An antibody Fv against a Blastococcus DUF3263 protein

The starting design was an antibody Fv of 224 residues, modelled across a mostly helical face of the DUF3263 domain-containing protein from Blastococcus sp. CCUG 61487. Every structure and every effect on binding described here came from computation, and none was measured.

Target sequence: MADEDHAILRFADQWWRTPGAKEVAIVDQFGITPTRFYQRLAHLIRQPAAAAAEPVLVHRLQRILARRQARRHHTTGGQR

Starting design: VH: EVQLVQSGAEVKKPGASVKVSCKASGYTFTNDLMHWVRQAPGQGLEWMGRINLDDGDANYAQKFQGRVTMTRDTSISTAYMELSRLRSDDTAVYYCARFQLYYWGQGTLVTVSS VL: QSVLTQPPSVSEAPRQRVTISCSGSSSNFGSSNFHWYQQLPGKAPKLLIYYNNSRPAGVSDRFSGSKSGTSASLAISGLQSEDEADYYCAALILFTRHEVFGGGTKLTVL

Co-folded model of the target and the binder:
């Protein structure tokens, strides 16, 4: 797994005081939008190399992204 | 493979300006930041600032605000750092680095002497 | 003078373990992640540890990192002569969005 991809994985699992602080840090540390960051992260965690290198982290990130996608779908429907 | 190749060593007089280039290859040039870090002889690493390679937005360390300008030319995958009003304590090796200071250029020695 | 404090030097015998400390204020670094760089004589810095405890590809597992509050530690086990280098910690101050390096620690293997 490329070091660039590994850094994305490790950043994604870091604790942030607020979601806004994380998104500012994404722009400031990677130079991309949060939307593009999460698109790259979603692609990355489906790759066998990522799961082989960081199986626990990838599983945790898959859960985090599934909740993020569920919130976006629910905000259009007004559900919890 | 990622490579950052910097321009050659420079000798400058006090009061002049220097512009160091950093050409990137082996990695998408945009969608990243380029950092500039210097190191005076026998001293530690000193972060100067960084530029967003997509939109050109730069953030400079307070010490260099007003003297440093960071730019890039995406058509040739090259970033630049210009330091003006040079003085002798600006003598240092200047490094470019990208991807959260993961990949480093070879360094450019800038000597400021009268 | 850096706002991240490292000892100026450390030394230890071959095959032993050494730690290098890095500390900063809670106001600047309470939420920061710490990175470590190795600089061999005459060379550019090389990333050794990122996000407190992650190793890049090609970095030996003899190197490890940890964080406690606003302090970070780099540990090097099984010391070898090629480990003689300067070591820098670094962190982002989130409030200013500036990167900061520690003052550096010279490691001597006796």
């Amino acid at each position: 797994m490329a070091d660039e991809d590994h850094a994305i994985l490790r950043f994604a699992d870091q604790w942030w005081r607020t979601p806004g602080a994380k998104e500012v840090a994404i722009v400031d540390q990677f130079g991309i939008t949060p939307t593009r960051f999460y698109q790259r992260l979603a692609h990355l965690i489906r790759q066998p190399a990522a799961a082989a290198a960081e199986p626990v982290l990838v599983h945790r990130l898959q859960r985090i992204l599934a909740r993020r996608q569920a919130r976006r779908h629910h905000t259009t429907g007004g559900q919890r | 493979e990622v490579q950052l190749v910097q321009s050659g060593a420079e000798v400058k007089k006090p009061g002049a300006s220097v512009k160091v280039s950093c050409k990137a290859s082996g990695y998408t040039f945009t969608n990243d930041l380029m950092h500039w870090v210097r190191q005076a002889p026998g001293q530690g690493l000193e972060w100067m600032g960084r530029i967003n390679l997509d939109d050109g937005d730069a953030n400079y360390a307070q010490k260099f605000q007003g003297r440093v300008t960071m730019t890039r030319d995406t058509s040739i995958s090259t970033a630049y750092m210009e330091l003006s009003r040079l003085r002798s304590d600006d003598t240092a090796v200047y490094y470019c680095a990208r991807f959260q200071l993961y990949y480093w250029g070879q360094g450019t020695l800038v000597t400021v002497s009268s | 003078q850096s706002v991240l404090t490292q000892p100026p030097s450390v030394s230890e015998a071959p095959r032993q373990r050494v730690t290098i400390s890095c500390s900063g204020s809670s106001s600047n670094f309470g939420s920061s992640n710490f990175h470590w760089y190795q600089q061999l004589p005459g060379k550019a810095p090389k990333l050794l540890i990122y996000y407190n405890n992650s190793r890049p590809a090609g970095v030996s597992d003899r190197f490890s990192g940890s964080k406690s509050g606003t302090s970070a530690s780099l540990a090097i086990s099984g010391l070898q002569s090629e480990d003689e280098a300067d070591y820098y910690c670094a962190a982002l101050i989130l409030f200013t969005r500036h990167e900061v390096f520690g003052g550096g620690t010279k490691l001597t293997v006796l």

Binder residues carry H: or L: for the heavy or light chain, and residues without a prefix belong to the target. Numbering runs sequentially along each chain and follows no antibody scheme.

Along the target's N-terminal helix, L:Tyr50 hydrogen bonded to His6 and lay against Ala7 and Arg10, while L:Tyr51 covered Arg10 and Phe11 and reached Gln14 and Gln29. From CDR-H3, H:Phe99 rested on Glu4 and Ala7, and H:Tyr102 on Asp3. On a second helical stretch, Asp28 formed salt bridges with H:Arg50 and L:Arg97, and H:Gln100 leaned on Gln29 and Phe30. Farther out, H:Asn31 met Ile32 and Arg36, and L:Leu94 touched the loop residue Trp16. Each variant was made from the best design so far, called the baseline, and compared with it.

1. H:R50T with L:S54N lowered the predicted affinity. H:Arg50 had paired with Asp28, and L:Ser54 in CDR-L2 had hydrogen bonded to Arg10. Threonine is too short and lacks the charge to replace that salt bridge, which may have mattered. However, the variant could not be placed reliably on the target, so its contacts were unknown and neither mutation could be singled out.

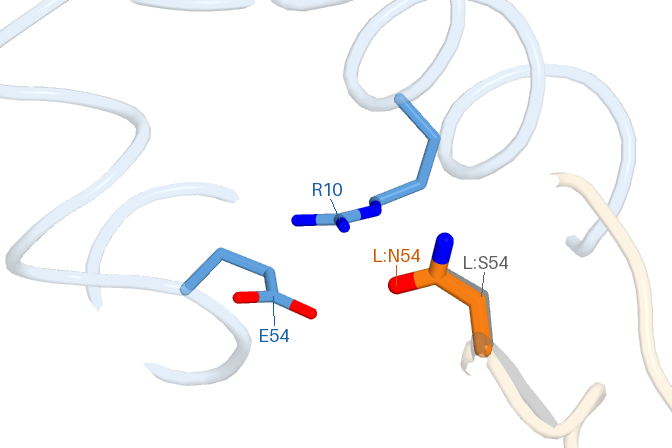
L:S54N near target Arg10 and Glu54, with the variant laid onto the earlier pose, the old side chain in gray, the new one in orange and target residues in blue. The close-ups each come from a single predicted structure, whose polar contacts are dashed; the description keeps to bonds found in a majority of the models.

2. The variant carrying L:Y50L and L:Y51V was predicted to bind worse. These adjacent tyrosines, at the junction of the framework and CDR-L2, had spread over the helix from His6 to Phe11 and hydrogen bonded to His6 and Gln29. Leucine and valine offer neither a broad flat face nor a hydroxyl. That was a plausible cause, although the model gave no trustworthy pose in which to check it.

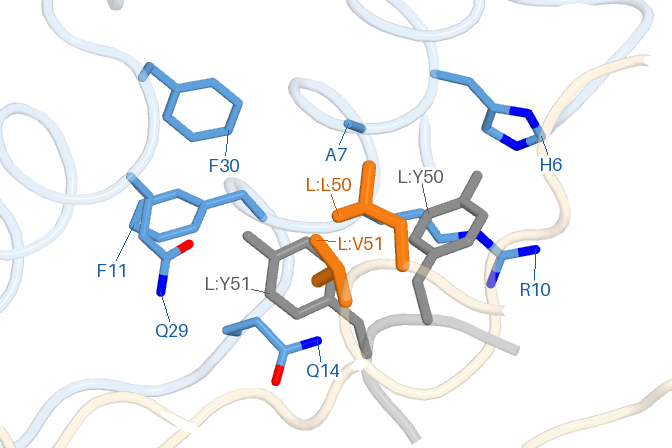
L:Y50L and L:Y51V with the surrounding target residues, including His6, Ala7, Arg10 and Phe11.

3. With H:Y27D and L:Y51N, predicted affinity decreased. H:Tyr27 in CDR-H1 had rested against Glu4, so an aspartate there risked putting two negative charges together. Asparagine at L:51 would cover much less of Arg10 and Phe11 than the ring had. The placement was again uncertain, leaving both explanations tentative and the starting design still the baseline.

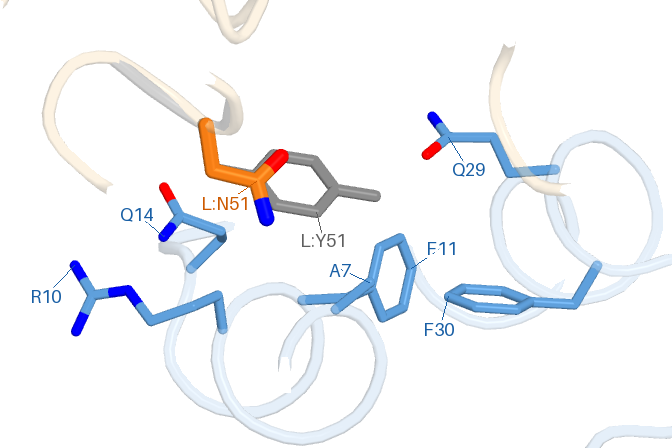
L:Y51N laid onto the earlier pose, near target Arg10, Phe11, Gln14 and Gln29.

4. L:P56R raised the predicted affinity by a large margin. This CDR-L2 position only grazed Asp3, as either proline or arginine, so direct contact did not explain the gain. Elsewhere, L:Tyr50 gained packing and a hydrogen bond with Asp3, and L:Asn33 bonded to Gln14, while H:Tyr27 left Glu4 and H:Leu33 left Asp28. Removing the proline may have let the loop settle differently, or a positive charge may have suited the acidic start of the helix. The variant became the baseline.

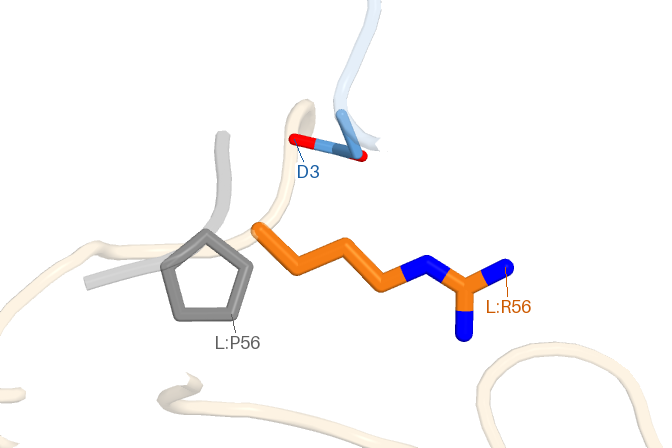
L:P56R beside target Asp3.

5. After L:Y50R, the modelled interaction was much weaker. The tyrosine had both lain against and hydrogen bonded to Asp3 and His6, whereas the arginine contacted only Ala7. The backbone of L:Ala57 also lost its bond to Asp3, and new contacts to that aspartate from H:Phe99 and H:Tyr102 did not compensate. Despite the nearby acid, the arginine formed no salt bridge, which suggested that a ring fitted this site better than a flexible cation.

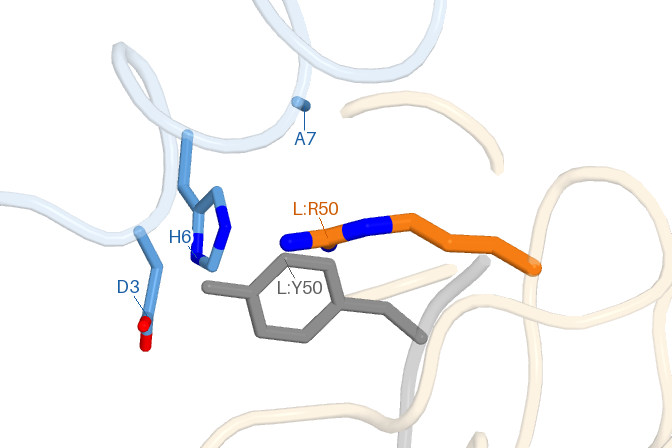
L:Y50R with target Asp3, His6 and Ala7.

6. H:Y102F increased the predicted affinity. This CDR-H3 ring lay against Asp3 and Ala7 before and after, and the only added contact was a distant one between H:Asn31 and Arg36. The contacts therefore said little about the cause. The hydroxyl had made no hydrogen bond to the target in the baseline, so removing it perhaps spared the cost of burying an unpaired polar group. The phenylalanine was carried forward.

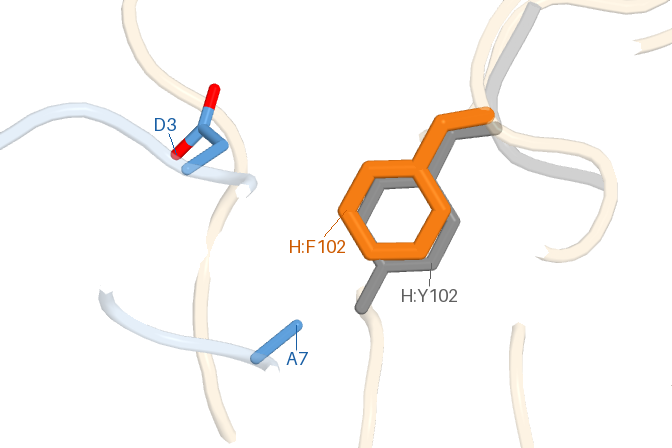
H:Y102F with target Asp3 and Ala7.

7. Combining L:Y50N and L:Y51T gave a far lower predicted affinity. The two rings had covered Asp3, His6, Ala7, Arg10 and Phe11, but the asparagine merely brushed Ala7 and the threonine scarcely reached Gln14. The heavy chain also lost contacts with Glu4, Gln29 and Ile32, while L:Phe95 picked up Ala21 and Val24, as though the Fv had shifted. Small polar side chains apparently could not hold this stretch of helix.

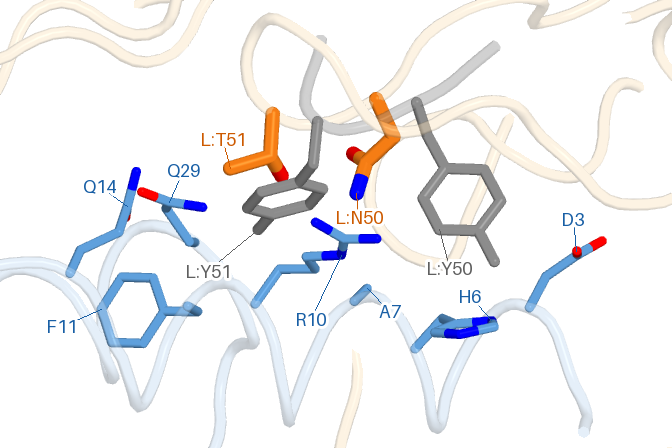
L:Y50N and L:Y51T with nearby target residues, including Asp3, His6, Ala7, Arg10, Phe11 and Gln14.

8. The H:F99N variant was predicted to bind worse. In the baseline, this CDR-H3 phenylalanine touched Glu4 and Ala7 on one helix and Phe30 on the other. Asparagine kept only Glu4. The lost partners were both nonpolar, so the likely explanation was that a small amide left a hydrophobic patch uncovered.

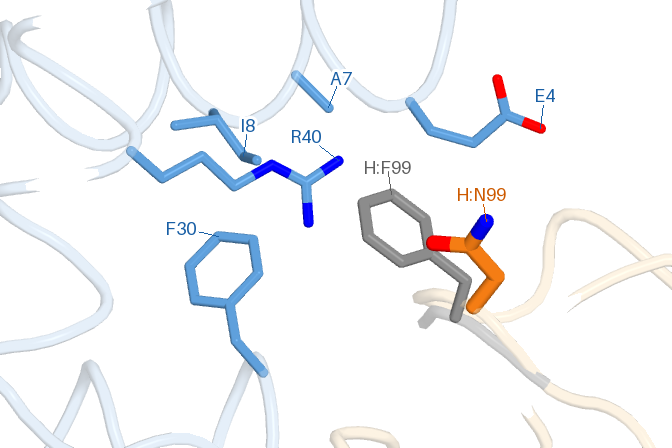
H:F99N among target Glu4, Ala7, Ile8, Phe30 and Arg40.

9. H:Y103D together with L:Y50F left the predicted affinity about the same. L:Phe50 kept the packing against Asp3, His6 and Ala7 without the tyrosine's hydrogen bonds. In CDR-H3, H:Tyr103 had bonded to and rested on Glu4, and the aspartate placed a like charge near it instead. Meanwhile H:Arg98 formed a salt bridge with Glu4, H:Gln100 bonded to the Gln29 backbone and H:Leu33 reached Phe30. These gains may have offset the losses, but the result hinted that the ring at L:50 mattered more than its hydroxyl. Neither mutation was kept.

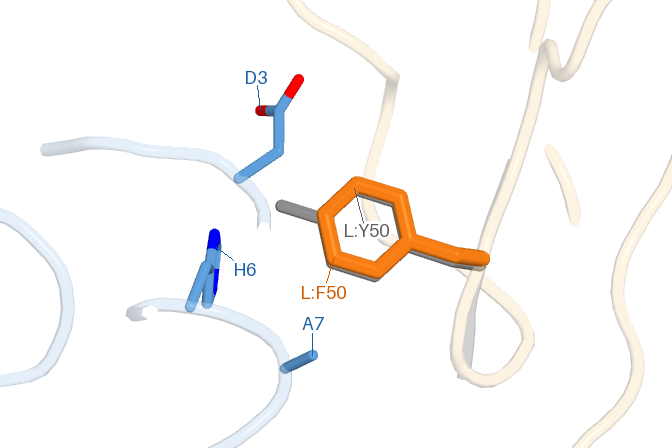
L:Y50F with target Asp3, His6 and Ala7.

10. Predicted affinity fell steeply with H:F99P and L:L94I. Proline made no stable contact where the phenylalanine had spanned Glu4, Ala7 and Phe30. In CDR-L3, the leucine had only skimmed Gln29, and the isoleucine lay against Trp16. L:Tyr51 exchanged its backbone hydrogen bond with Arg10 for a bond to Gln29, and H:Asn31 lost Ile32 and Arg36. Given variant 8, the missing ring was the likelier cause, perhaps compounded by proline constraining the loop, though the two mutations were not separated.

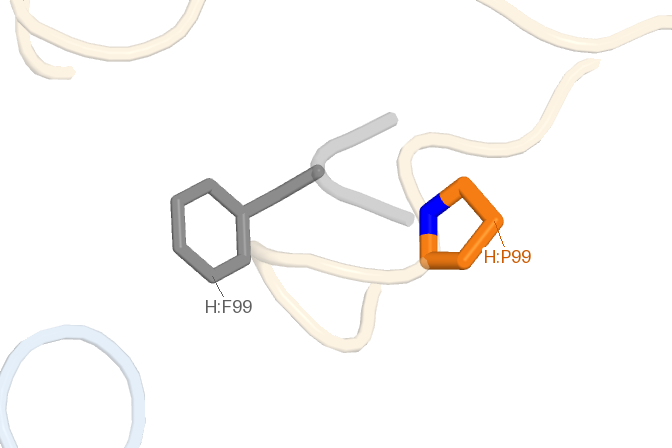
H:F99P, with the old binder laid onto the new pose and no target residue close enough to be drawn.

11. H:N31D made no appreciable difference to predicted affinity. The CDR-H1 asparagine had touched Ile32 and Arg36, and the aspartate kept Ile32 while forming a salt bridge with Arg36. An ion pair near the rim of an interface often gains little, because both charges are already well solvated, and that may have applied here. The baseline was unchanged.

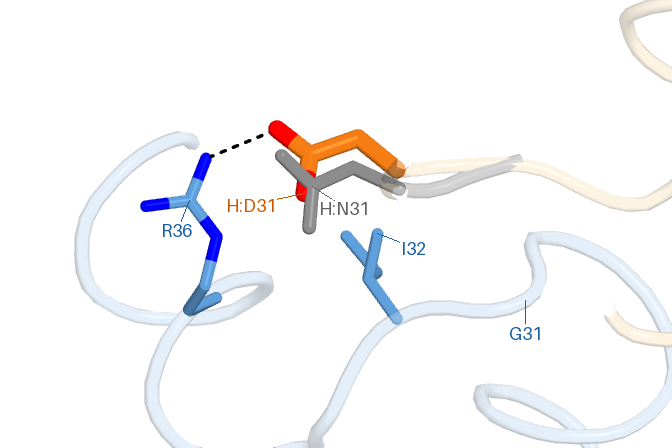
H:N31D with target Gly31, Ile32 and Arg36.

12. The H:N52H variant was level with the baseline by the score. This CDR-H2 asparagine had made only glancing contact with Val27 and Gly31, and the histidine just brushed Gly31. H:Gln100 gained some packing against Gln29. The position seemed too loosely engaged for the swap to matter, and it was not retained.

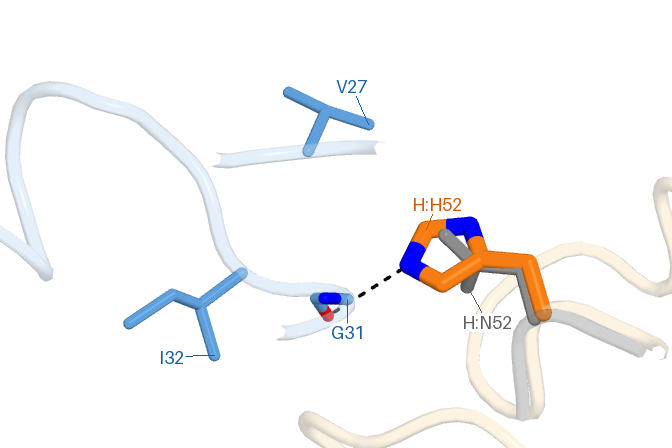
H:N52H near target Val27, Gly31 and Ile32.

13. With H:N31E, the modelled interaction was essentially as strong as before. Like the aspartate, the glutamate stayed against Ile32 and turned the asparagine's contact with Arg36 into a salt bridge. Acids of both lengths had now reached the arginine without benefit, supporting the idea that this charge pair was worth little. H:Asn31 stayed.

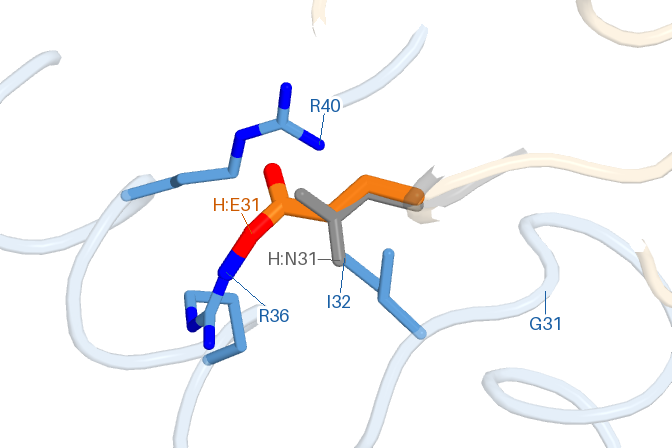
H:N31E with target Gly31, Ile32, Arg36 and Arg40.

14. H:N31Q plus H:D32F was predicted to bind much worse. The glutamine gave up Ile32 and Arg36 and only grazed Glu4. The phenylalanine, like the aspartate before it, stayed at the fringe of Phe30, Gly31 and Ile32. The heavy chain gained hydrogen bonds to the backbone of Gln29 and Gly31, but L:Tyr50 lost Asp3 and L:Asn33 lost its bond to Gln14. Since the similarly sized glutamate had been tolerated at H:31, the bulky ring at H:32 may have tilted the Fv, although it was never tested alone.

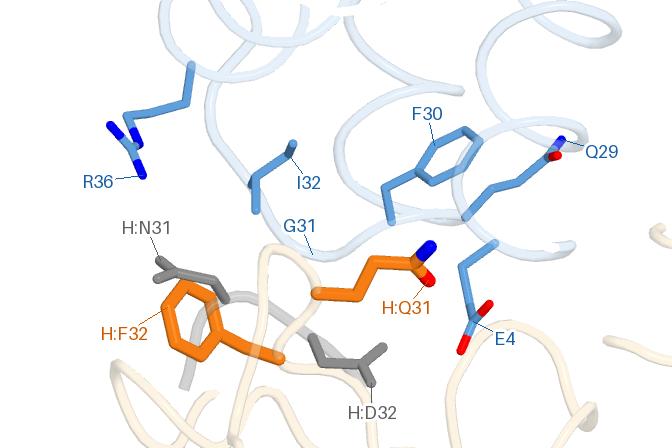
H:N31Q and H:D32F with nearby target residues, including Glu4, Phe30, Gly31, Ile32 and Arg36.

15. For L:S54V with L:L92F, predicted affinity was higher. The valine traded the serine's hydrogen bond to Arg10 for packing against His6 and Arg10. In CDR-L3, the phenylalanine extended the leucine's contact with Gln29 to Asp28. H:Arg50 also settled against Asp28 and bonded to its backbone, and H:Leu33 reached Phe30, while H:Asn31 lost Ile32 and L:Tyr50 lost its bond to His6. Broader nonpolar coverage of both helices probably outweighed the losses, though each mutation's share was unknown. Both entered the baseline.

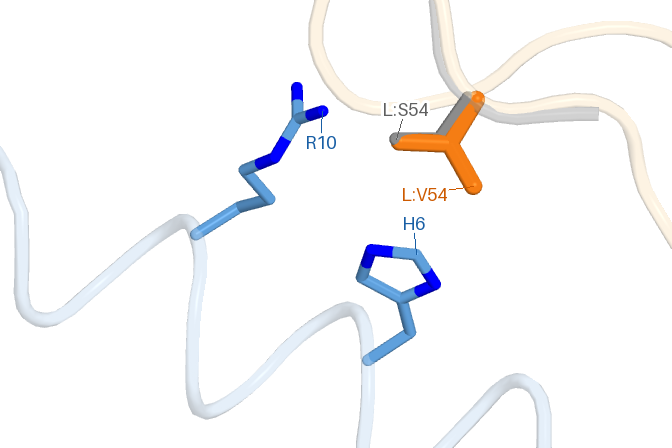
L:S54V with target His6 and Arg10.

16. Predicted affinity held roughly steady after H:D54E. The aspartate in CDR-H2 had been only just in reach of Gly31, and the glutamate made no lasting contact with the target. There was evidently little to gain or lose by lengthening this peripheral acid, and the aspartate remained.

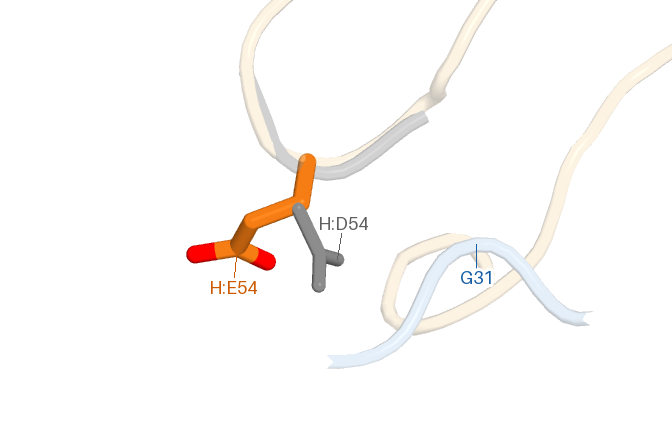
H:D54E near target Gly31.

17. L:Y51L made the modelled interaction far weaker. The leucine still touched Arg10 and Phe11, but it lost the tyrosine's contact with Ala7 and the backbone hydrogen bond with Arg10. Neighbouring contacts suffered too, as H:Phe102 left Ala7, L:Ser31 lost its bond to Gln14 and L:Tyr50 lost its bond to the Asp3 backbone. Gains elsewhere, including a salt bridge from L:Arg56 to Asp3, did not make up for this. The single mutation isolated the importance of L:Tyr51 and suggested that hydrophobicity alone could not replace its shape.

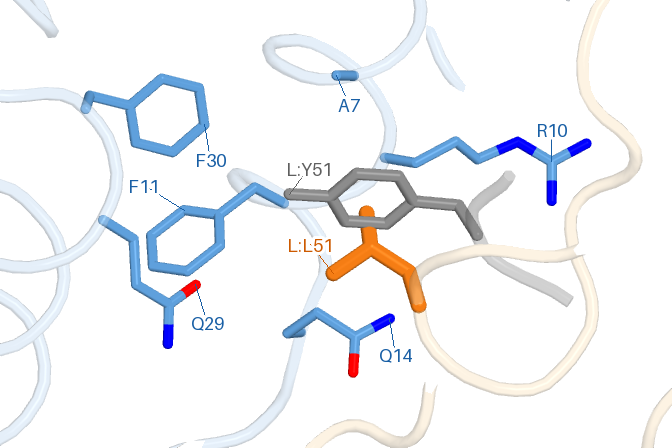
L:Y51L with surrounding target residues, including Ala7, Arg10, Phe11 and Gln14.

18. The pair H:Y103Q and L:S31Y was predicted to bind about as well as the baseline. The glutamine dropped the tyrosine's packing and hydrogen bond with Glu4. In CDR-L1, the new tyrosine made only slight contact with Gln14, where the serine had formed a backbone hydrogen bond. As in variant 9, H:Arg98 paired with Glu4 and H:Gln100 bonded to the Gln29 backbone, which may have balanced the losses. Neither mutation was adopted.

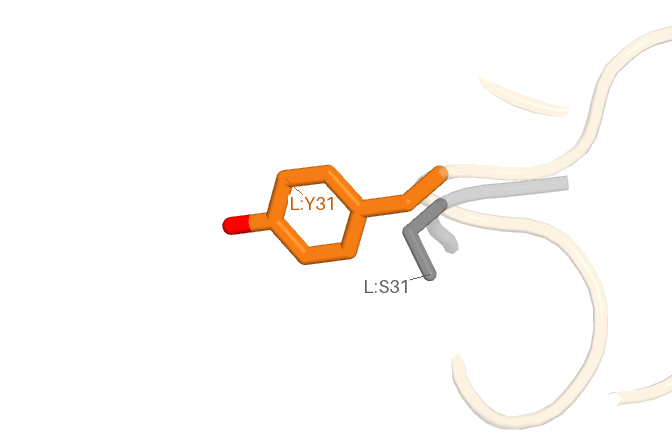
L:S31Y, with no target residue close enough to be drawn.

The best design overall was variant 15, which carried H:Y102F, L:S54V, L:P56R and L:L92F. Its predicted affinity was far higher than that of the starting design, and its interface was modelled with confidence.

Final design: VH: EVQLVQSGAEVKKPGASVKVSCKASGYTFTNDLMHWVRQAPGQGLEWMGRINLDDGDANYAQKFQGRVTMTRDTSISTAYMELSRLRSDDTAVYYCARFQLFYWGQGTLVTVSS VL: QSVLTQPPSVSEAPRQRVTISCSGSSSNFGSSNFHWYQQLPGKAPKLLIYYNNVRRAGVSDRFSGSKSGTSASLAISGLQSEDEADYYCAAFILFTRHEVFGGGTKLTVL

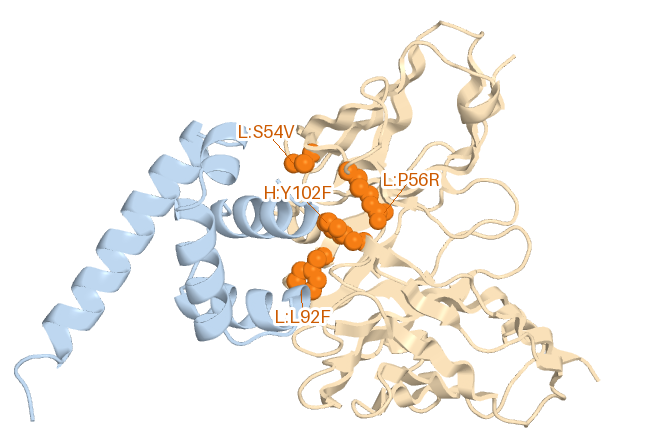
The whole final complex, with the target in pale blue, the binder in pale orange and the side chains that differ from the start as orange spheres.

The predictions favored, above all, aromatic coverage of the target's N-terminal helix. That meant a ring at L:50 over Asp3, His6 and Ala7, tyrosine at L:51 over Ala7, Arg10 and Phe11, and phenylalanine at H:99 reaching from Glu4 and Ala7 to Phe30. Phenylalanine was preferred to tyrosine at H:102. Arginine was strongly preferred to proline at L:56, for reasons its own contacts did not reveal, and valine at L:54 and phenylalanine at L:92 were favored as a pair. On the second helix, the best model held Asp28 with H:Arg50 and L:Arg97 and covered Gln29 and Phe30 with H:Leu33 and H:Gln100, although none of these four was tested alone.

The predictions argued against small polar, aliphatic or charged replacements for the rings at L:50, L:51 and H:99, and more tentatively against bulk at H:32. They showed little preference among the side chains tried at H:52, H:54 and H:103, and no reward for a salt bridge from H:31 to Arg36. What they favored was close, broad packing on the two helices, with added charge pairs at the rim counting for little.